# Reading a nanobody interface: the NETI motif-containing protein

Our target is the NETI motif-containing protein, or possibly one domain of it: MSKKNKGKNQGDKLLKKRFTVGDEETLDQCLDRMKREGYTPIRRTEQPIFRETANGPECIGRQCVLEGKLILSKGEQ

Our starting binder is a nanobody of 122 residues: QVQLQESGGGLVQPGGSLRLSCAASGFIISLFYMYWVRQAPEKGLEWVSTIEPFEGTTYYKDSVKGRFTVSRDNAKNTLYLQMNSLKPEDAAQYYCARELLRTRRRAFFAYRGQGTQVTVSS

Here is the predicted structure of the unmutated complex.
Amino acid sequence: MSKKNKGKNQGDKLLKKRFTVGDEETLDQCLDRMKREGYTPIRRTEQPIFRETANGPECIGRQCVLEGKLILSKGEQ
Amino acid sequence: QVQLQESGGGLVQPGGSLRLSCAASGFIISLFYMYWVRQAPEKGLEWVSTIEPFEGTTYYKDSVKGRFTVSRDNAKNTLYLQMNSLKPEDAAQYYCARELLRTRRRAFFAYRGQGTQVTVSS
């Protein structure tokens, strides 16, 4: 079975991809970015962010991570 | 544009039931934390119920557990609150609410509709 190697045009799209809500965006904007990249959200997780302080570790926020699934258009598998 | 519109309020007797609806537009409700909150005259805003994005785990204020049920219909993009065994202390203006999330900051009740009035006659 032959294995195809690409030319100069490469970049297999990931079937699943993580999108982290950035410091300069809202969740709404992250969802729009996911759609523009061809992904639909399938899972949302939130993780605490800690900073060491004089009183020990302190939660300074939560990181929101969306898992996206690649949208397959007509003619793609 | 995020919009929320509550309906289904009314006058009921103690022990009665009501089903509130919240029609959402401009976003997909299953992707966000959604809340029911209420406000009685001369009182502050009170959290009632939460439904989580995706799997839809639900949480309730202790005083309404077993009597109220939050749910959603994703095909209609609508949130519901089934209220059974209503008491005079449940009388309030009810709002559905959606979060606004930025990194390290969340406003839990950032978007709300105009609300719907629930009145419980004694």

The site spans a target loop from Val21 to Thr26, a helix carrying Leu27, Asp28 and Leu31, and strands that include Pro41 to Arg44, Glu46, Ile49 and Cys64. The nanobody's CDR1 bridges helix and strand, CDR2 lies against the strand, and CDR3 reaches from the loop across to the strands. Numbering is sequential along each chain and follows no antibody scheme.

All structures and outcomes here are computed rather than measured, so real binding may differ. We compare each candidate with the parent, meaning the best design so far.

## 1. Y33H+F54Q

Relative to the parent, Y33H+F54Q makes the predicted interaction much weaker. In the parent, binder Tyr33 rests against target Arg44, while binder Phe54 covers the target strand from Pro41 to Arg44. The candidate cannot be placed reliably, so we have no new contacts to inspect. Smaller, more polar side chains probably cover this strand less well, though we cannot divide the blame between them.

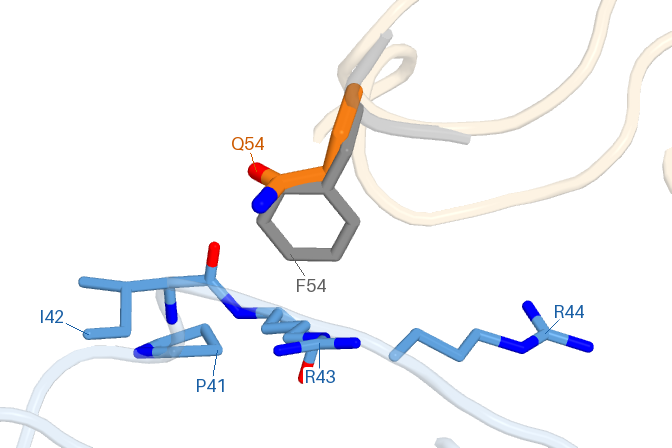
F54Q is laid onto the parent's pose by target Pro41 to Arg44, with the old side chain gray, the new one orange and target residues blue. The close-ups each come from a single predicted structure, whose polar contacts are dashed; the description keeps to bonds found in a majority of the models.

## 2. L100N

The L100N substitution seems to hurt predicted binding badly. Binder Leu100, in CDR3, leans on target Thr26, and with asparagine there the binding arrangement becomes uncertain. The two side chains are similar in size, which suggests that what matters is leucine's nonpolar character.

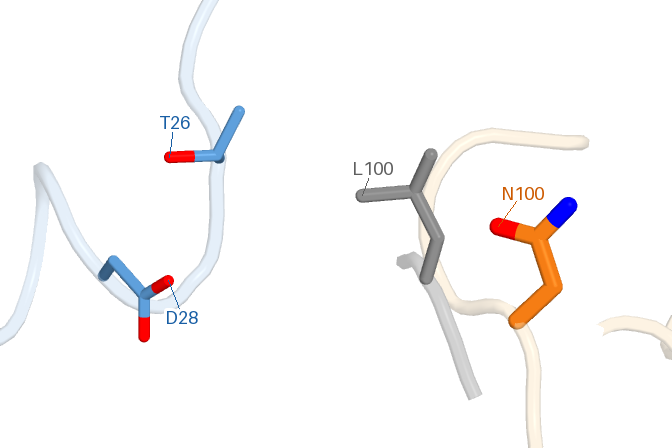
L100N is shown beside target Thr26 and Asp28.

## 3. F54L+R106K

For F54L+R106K, modelled binding is much lower. The parent's Phe54 lies along the target strand, and its Arg106 forms a salt bridge with target Glu46 while sitting near the like-charged target Arg44. Leucine stays hydrophobic and lysine stays positive, yet no dependable complex emerges. Keeping the chemical class is apparently not enough at one or both positions.

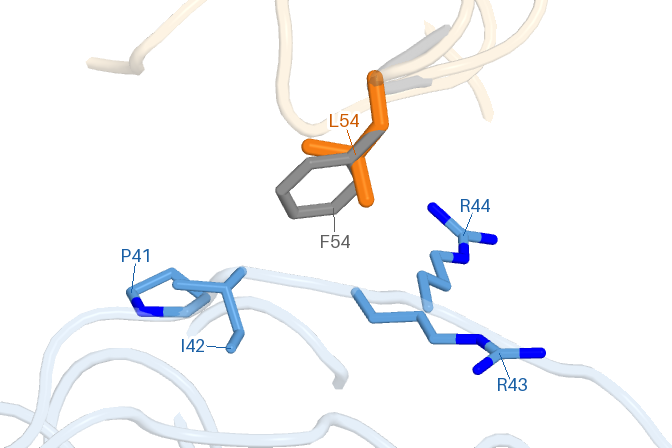
F54L is overlaid on the parent's pose, with target Pro41 to Arg44.

## 4. F54M

Once we consider F54M, binding is expected to fall far below the parent's. Here binder Phe54 changes alone, and that suffices to leave the nanobody without a clear placement. Methionine is hydrophobic but flexible, so we can infer that the target strand from Pro41 to Arg44 favors the broad, rigid face of a ring.

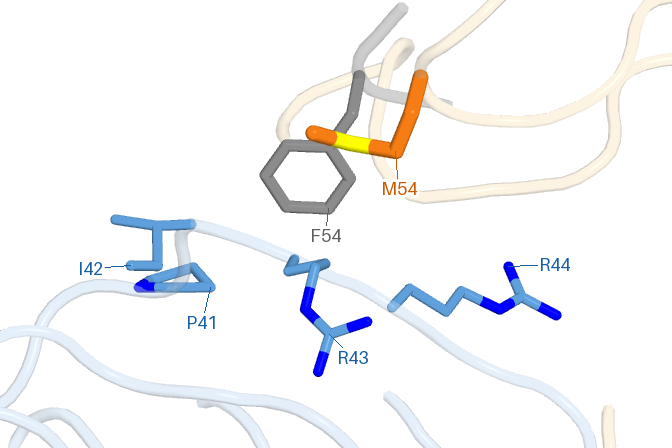
F54M appears with target Pro41, Ile42, Arg43 and Arg44.

## 5. R98D

If you make R98D in this binder, predicted binding goes down. Binder Arg98 forms a salt bridge with Asp28 on the target helix. Aspartate is shorter and reverses the charge, so it presumably removes that attraction and may add repulsion, although the candidate's geometry is too uncertain to show this.

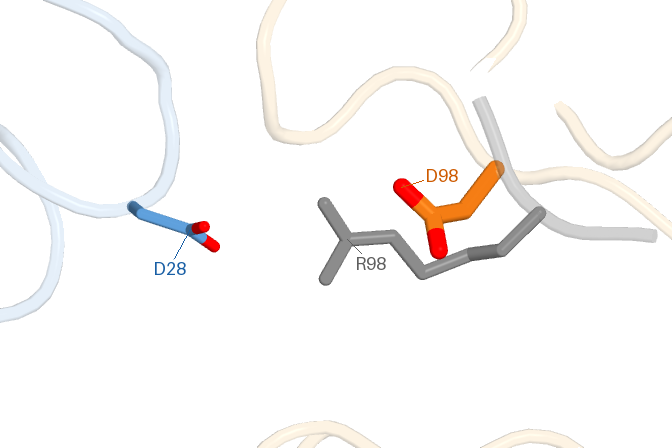
R98D is shown with target Asp28.

## 6. E99D+L101Y

Should we make E99D+L101Y, recognition of the target is predicted to deteriorate sharply. Binder Glu99 pairs with the charge of target Arg44. Binder Leu101 nestles against target Leu27 and Cys64 and makes a backbone-to-backbone hydrogen bond with that leucine. No trustworthy arrangement remains afterward. Aspartate may fall short of its partner, tyrosine may be too bulky, or both.

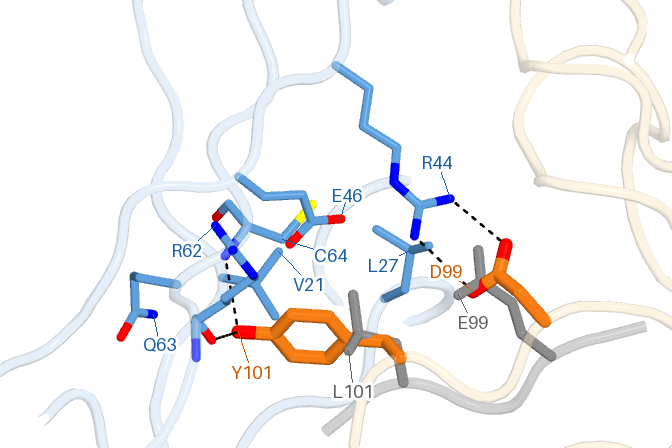
E99D+L101Y is drawn among target residues including Leu27, Arg44, Glu46 and Cys64.

## 7. F32R+T103N

Compared with the parent, F32R+T103N makes the computed interaction weaker. Binder Phe32 sits against target Leu27, Asp28 and Leu31. Binder Thr103 hydrogen-bonds to the backbone of target Val21 and Gly22 and touches target Asp23. The new contacts are unresolved. A charged arginine plausibly suits the helix's leucines poorly, but the asparagine could also contribute.

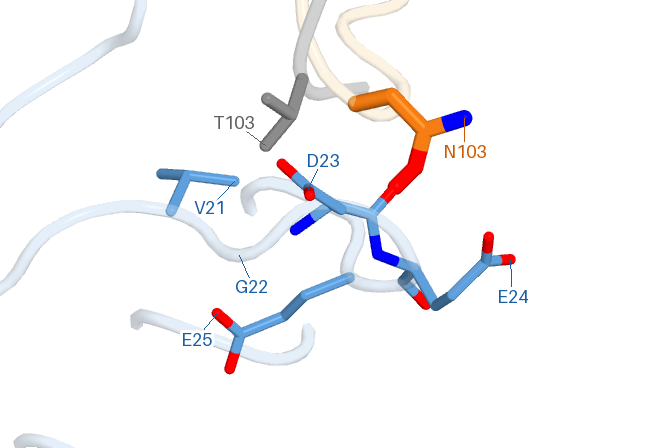
T103N is shown by the target loop from Val21 to Glu25.

## 8. L31Y+R106I

The L31Y+R106I pair seems to help predicted binding. Binder Tyr31 does what the leucine did, touching target Leu31 and Pro41 and keeping a backbone hydrogen bond to target Arg44. Binder Ile106 makes no lasting contact, so both the salt bridge to target Glu46 and the unfavorable approach to target Arg44 disappear. Binder Glu99 also no longer sits close to the like-charged target Glu46.

The gain may reflect less charge repulsion, a broader side chain at binder position 31, or both. We carry both substitutions forward in the new parent.

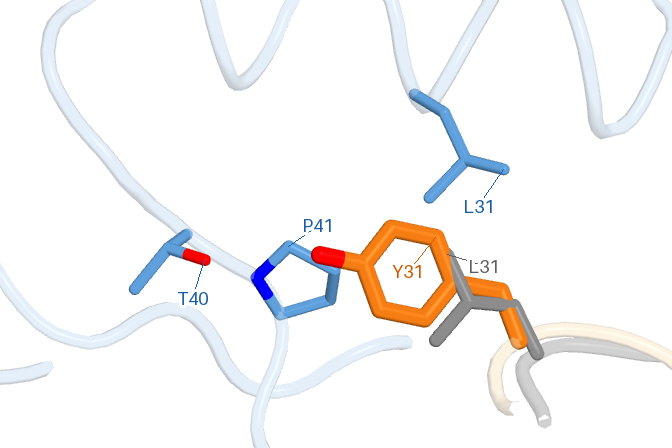
L31Y appears with target Leu31, Thr40 and Pro41.

## 9. F32L+R102T

For F32L+R102T, expected binding is far lower. In the parent, Phe32 covers the target helix and Arg102 lies against target Thr26, whereas the candidate finds no convincing fit. Both replacements are smaller, so lost packing is a reasonable guess, without telling us which matters more.

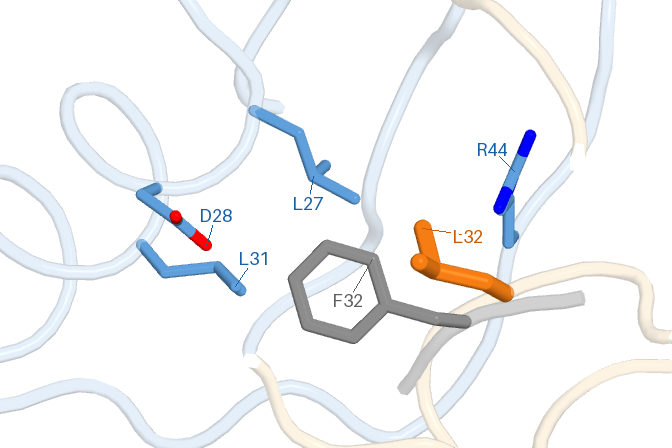
F32L is shown with target Leu27, Asp28, Leu31 and Arg44.

## 10. L100D

With L100D in place, binding is expected to decrease steeply from the parent's. We again replace the binder leucine that touches target Thr26, and again the complex is poorly defined. A negative charge near target Asp28 could be unwelcome, but neutral asparagine also fares badly, so lost hydrophobic character is the simpler shared explanation.

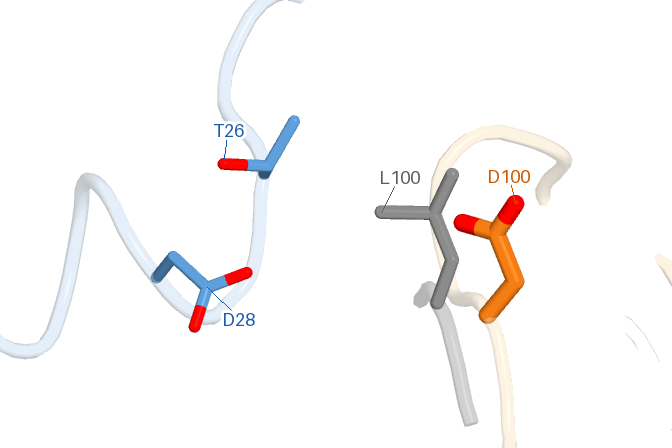
L100D is drawn beside target Thr26 and Asp28.

## 11. P53V+F54R

If you make P53V+F54R, modelled binding goes down a long way. The parent's Pro53 touches target Arg44, next to Phe54 on the same binder loop. We cannot tell where the new side chains settle. Arginine removes the ring and may be repelled by target Arg43 and Arg44, while losing proline may loosen CDR2.

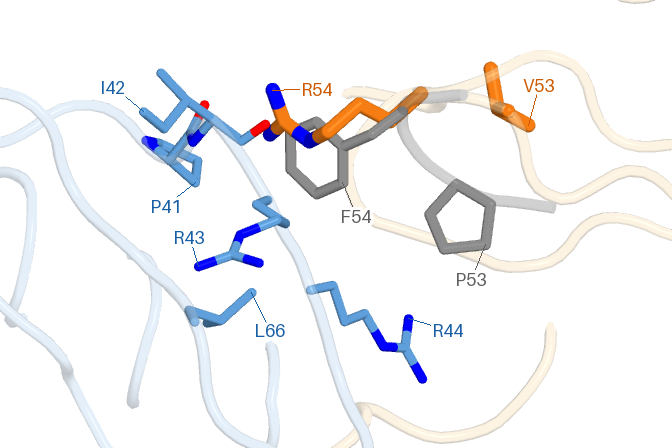
P53V+F54R is laid onto the parent's pose, with target Pro41 to Arg44 and Leu66.

## 12. L100T+L101V

Should L100T+L101V be made, recognition is expected to deteriorate. Binder Thr100 gives up the contact leucine makes with target Thr26. Binder Val101 keeps both the backbone hydrogen bond and the packing with target Leu27, but no longer reaches target Cys64. The backbone stays attached, then, while the shorter side chains seem to fill the site less completely.

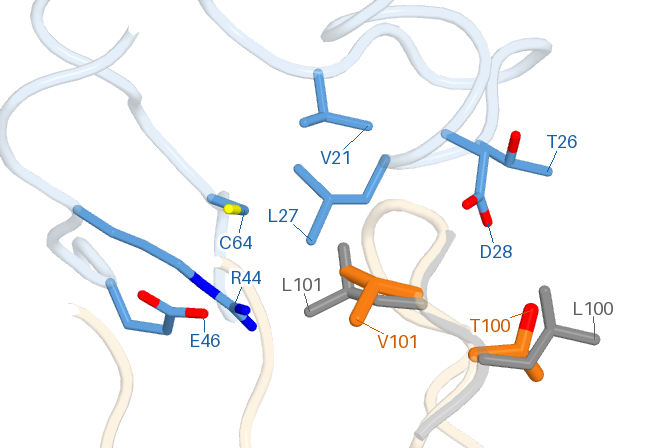
L100T+L101V appears among target residues including Val21, Thr26, Leu27 and Cys64.

## 13. Y31L+R102N

Relative to the parent, Y31L+R102N weakens the predicted interaction. Back at binder position 31, leucine keeps tyrosine's contacts with target Leu31, Pro41 and Arg44. Binder Asn102 touches target Thr26 as arginine does. The contacts therefore don't explain the loss. Together with candidate 8, this hints at a preference for tyrosine, but neither candidate isolates it.

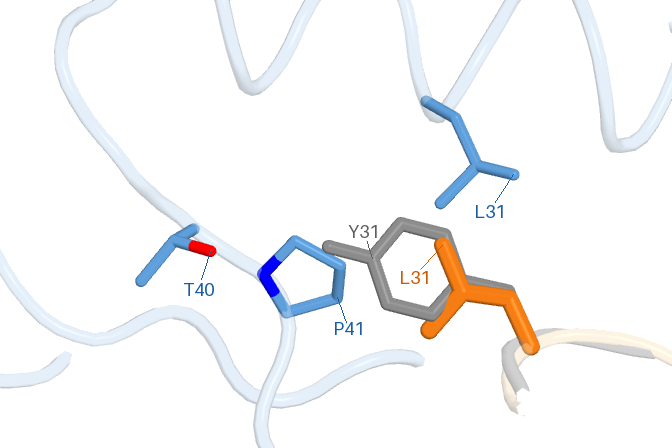
Y31L is shown with target Leu31, Thr40 and Pro41.

## 14. S30L+F108P

The S30L+F108P pair appears to help modelled binding. Neither binder position, 30 in CDR1 or 108 in CDR3, touches the target consistently before or after, so direct contacts offer no explanation. Proline restricts the backbone and might steady CDR3, but that is conjecture, and the leucine could matter too. This candidate becomes the parent.

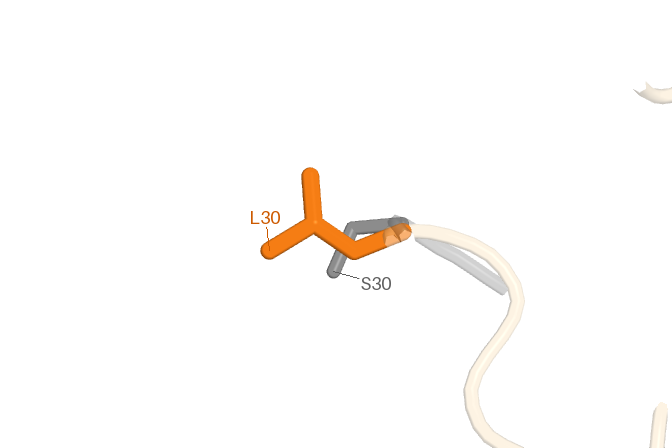
S30L is shown with no target residue near enough to draw.

## 15. R98H+R104L

For R98H+R104L, computed binding is much lower. In this parent, binder Arg104 forms a salt bridge with target Asp23 and lies against target Ile49 and Gly61, while binder Arg98 still pairs with target Asp28. The candidate has no well-defined position on the target. Leucine is uncharged and histidine mostly so, making lost charge pairing a likely cause.

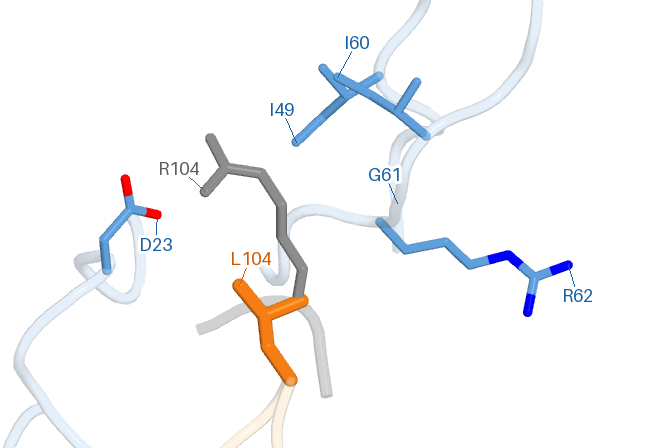
R104L appears with target Asp23, Ile49 and Ile60 to Arg62.

## 16. Y31H+F54L

Once Y31H+F54L is introduced, binding is expected to drop far below the parent's. Binder Tyr31 and Phe54 both meet target Pro41, and aromatic rings often stack well against proline. With the smaller histidine and nonaromatic leucine, we get no reliable structure of the complex. That fits the other losses at binder position 54, though histidine's share is unknown.

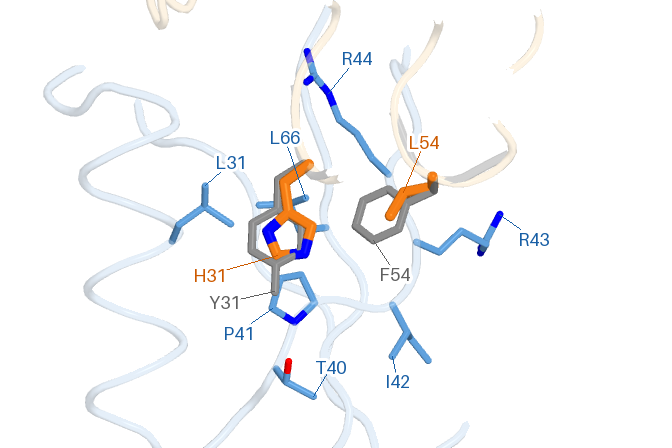
Y31H+F54L is overlaid on the parent's pose, with target Leu31, Thr40 to Arg44 and Leu66.

## 17. F32W+L101T

If you make F32W+L101T, predicted binding goes down sharply. Binder Trp32 still touches target Leu27 and Asp28 but loses target Leu31, so a larger ring buys no extra coverage. Binder Thr101 loses leucine's packing against target Val21, Leu27 and Cys64, along with the backbone hydrogen bond. Further along, binder Thr103 leaves target Asp23 and binder Arg104 leaves target Ile49, suggesting that a stretch of CDR3 has loosened.

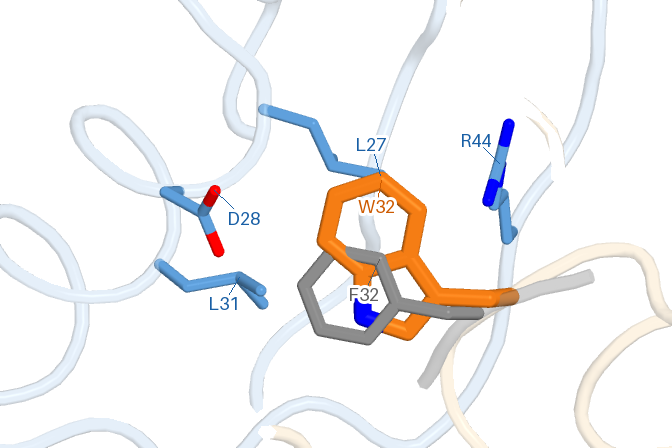
F32W is drawn with target Leu27, Asp28, Leu31 and Arg44.

## 18. Y33F+R98K

Should we make Y33F+R98K, recognition is predicted to deteriorate greatly. Locally, little changes: binder Phe33 keeps the contact with target Arg44, and binder Lys98 keeps the salt bridge with target Asp28. But the binder's Leu101, Thr103 and Arg104 lose their packing against target Cys64, Asp23 and Ile49, respectively. Perhaps the tyrosine hydroxyl or the arginine's branched tip helps position CDR3.

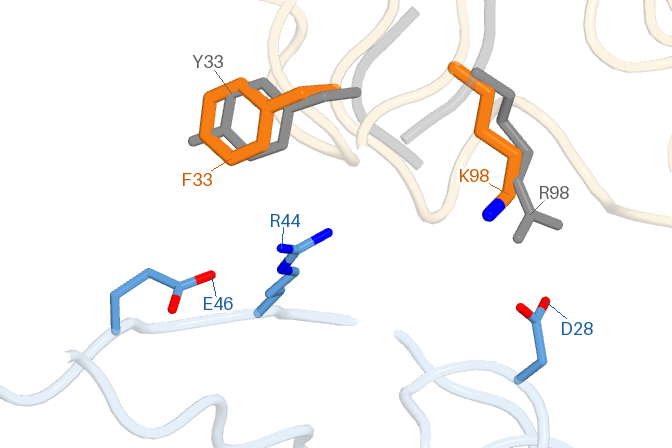
Y33F+R98K is shown with target Asp28, Arg44 and Glu46.

## 19. T103G

Relative to the parent, T103G makes the predicted interaction stronger. The parent's Thr103 rests against target Asp23, whereas Gly103 forms a backbone-to-backbone hydrogen bond with target Glu25. Glycine allows backbone angles that threonine resists, which probably lets the two loops line up. This substitution stands alone, so it earns the credit, and we keep it.

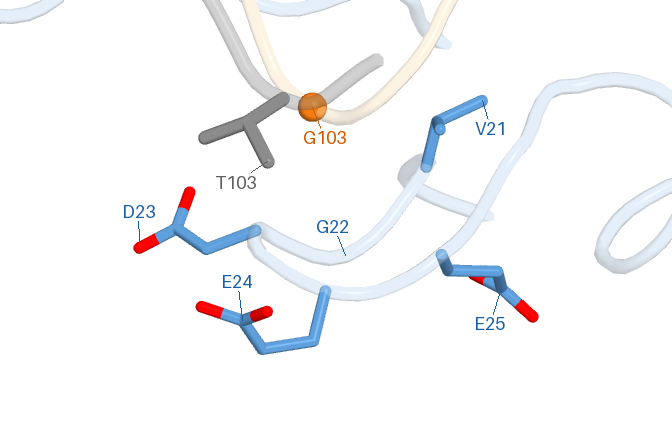
T103G appears beside the target loop from Val21 to Glu25.

## What this target asks of a binder

The best design in this series carries S30L+L31Y+T103G+R106I+F108P. It is predicted to bind far better than the start, with a confidently modelled interface.

Here is its sequence: QVQLQESGGGLVQPGGSLRLSCAASGFIILYFYMYWVRQAPEKGLEWVSTIEPFEGTTYYKDSVKGRFTVSRDNAKNTLYLQMNSLKPEDAAQYYCARELLRGRRIAPFAYRGQGTQVTVSS

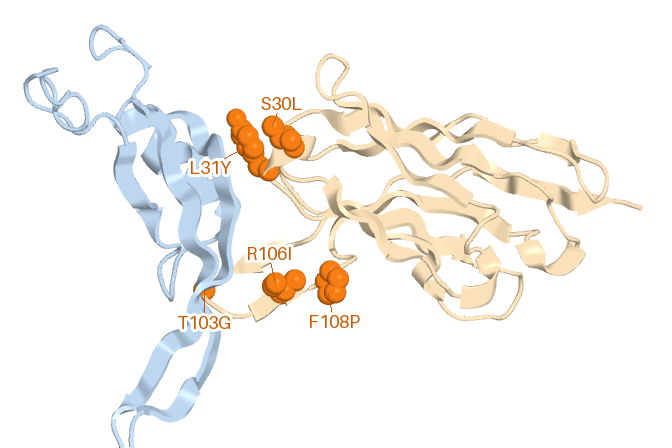
The whole final complex shows the target in pale blue, the binder in pale orange and side chains that differ from the start as orange spheres.

Against the target's helix and strand, the predictions favor aromatic binder residues. Phe54 along target Pro41 to Arg44 is the clearest case. Tyr31, Phe32 and Tyr33, along with the neighboring Pro53, are supported only by paired substitutions.

In CDR3, they favor matched charges: binder Arg98 with target Asp28, binder Glu99 with target Arg44, and binder Arg104 with target Asp23. They also favor binder Leu101 against target Val21, Leu27 and Cys64, binder Arg102 against target Thr26, and a glycine at 103 whose backbone can meet target Glu25. The binder's Leu100 is worth keeping, although it is not among the final design's direct contacts. Its Leu30, Ile106 and Pro108 come from favorable pairs, and their individual roles remain unknown.

What the predictions disfavor is removing the binder's ring at 54, putting polar residues at 100, or reversing the charge at 98. Candidates that resize the side chains at 32 or 101 also lose ground. Even conservative substitutions deserve caution, because they can keep their own contacts while others along CDR3 slip away.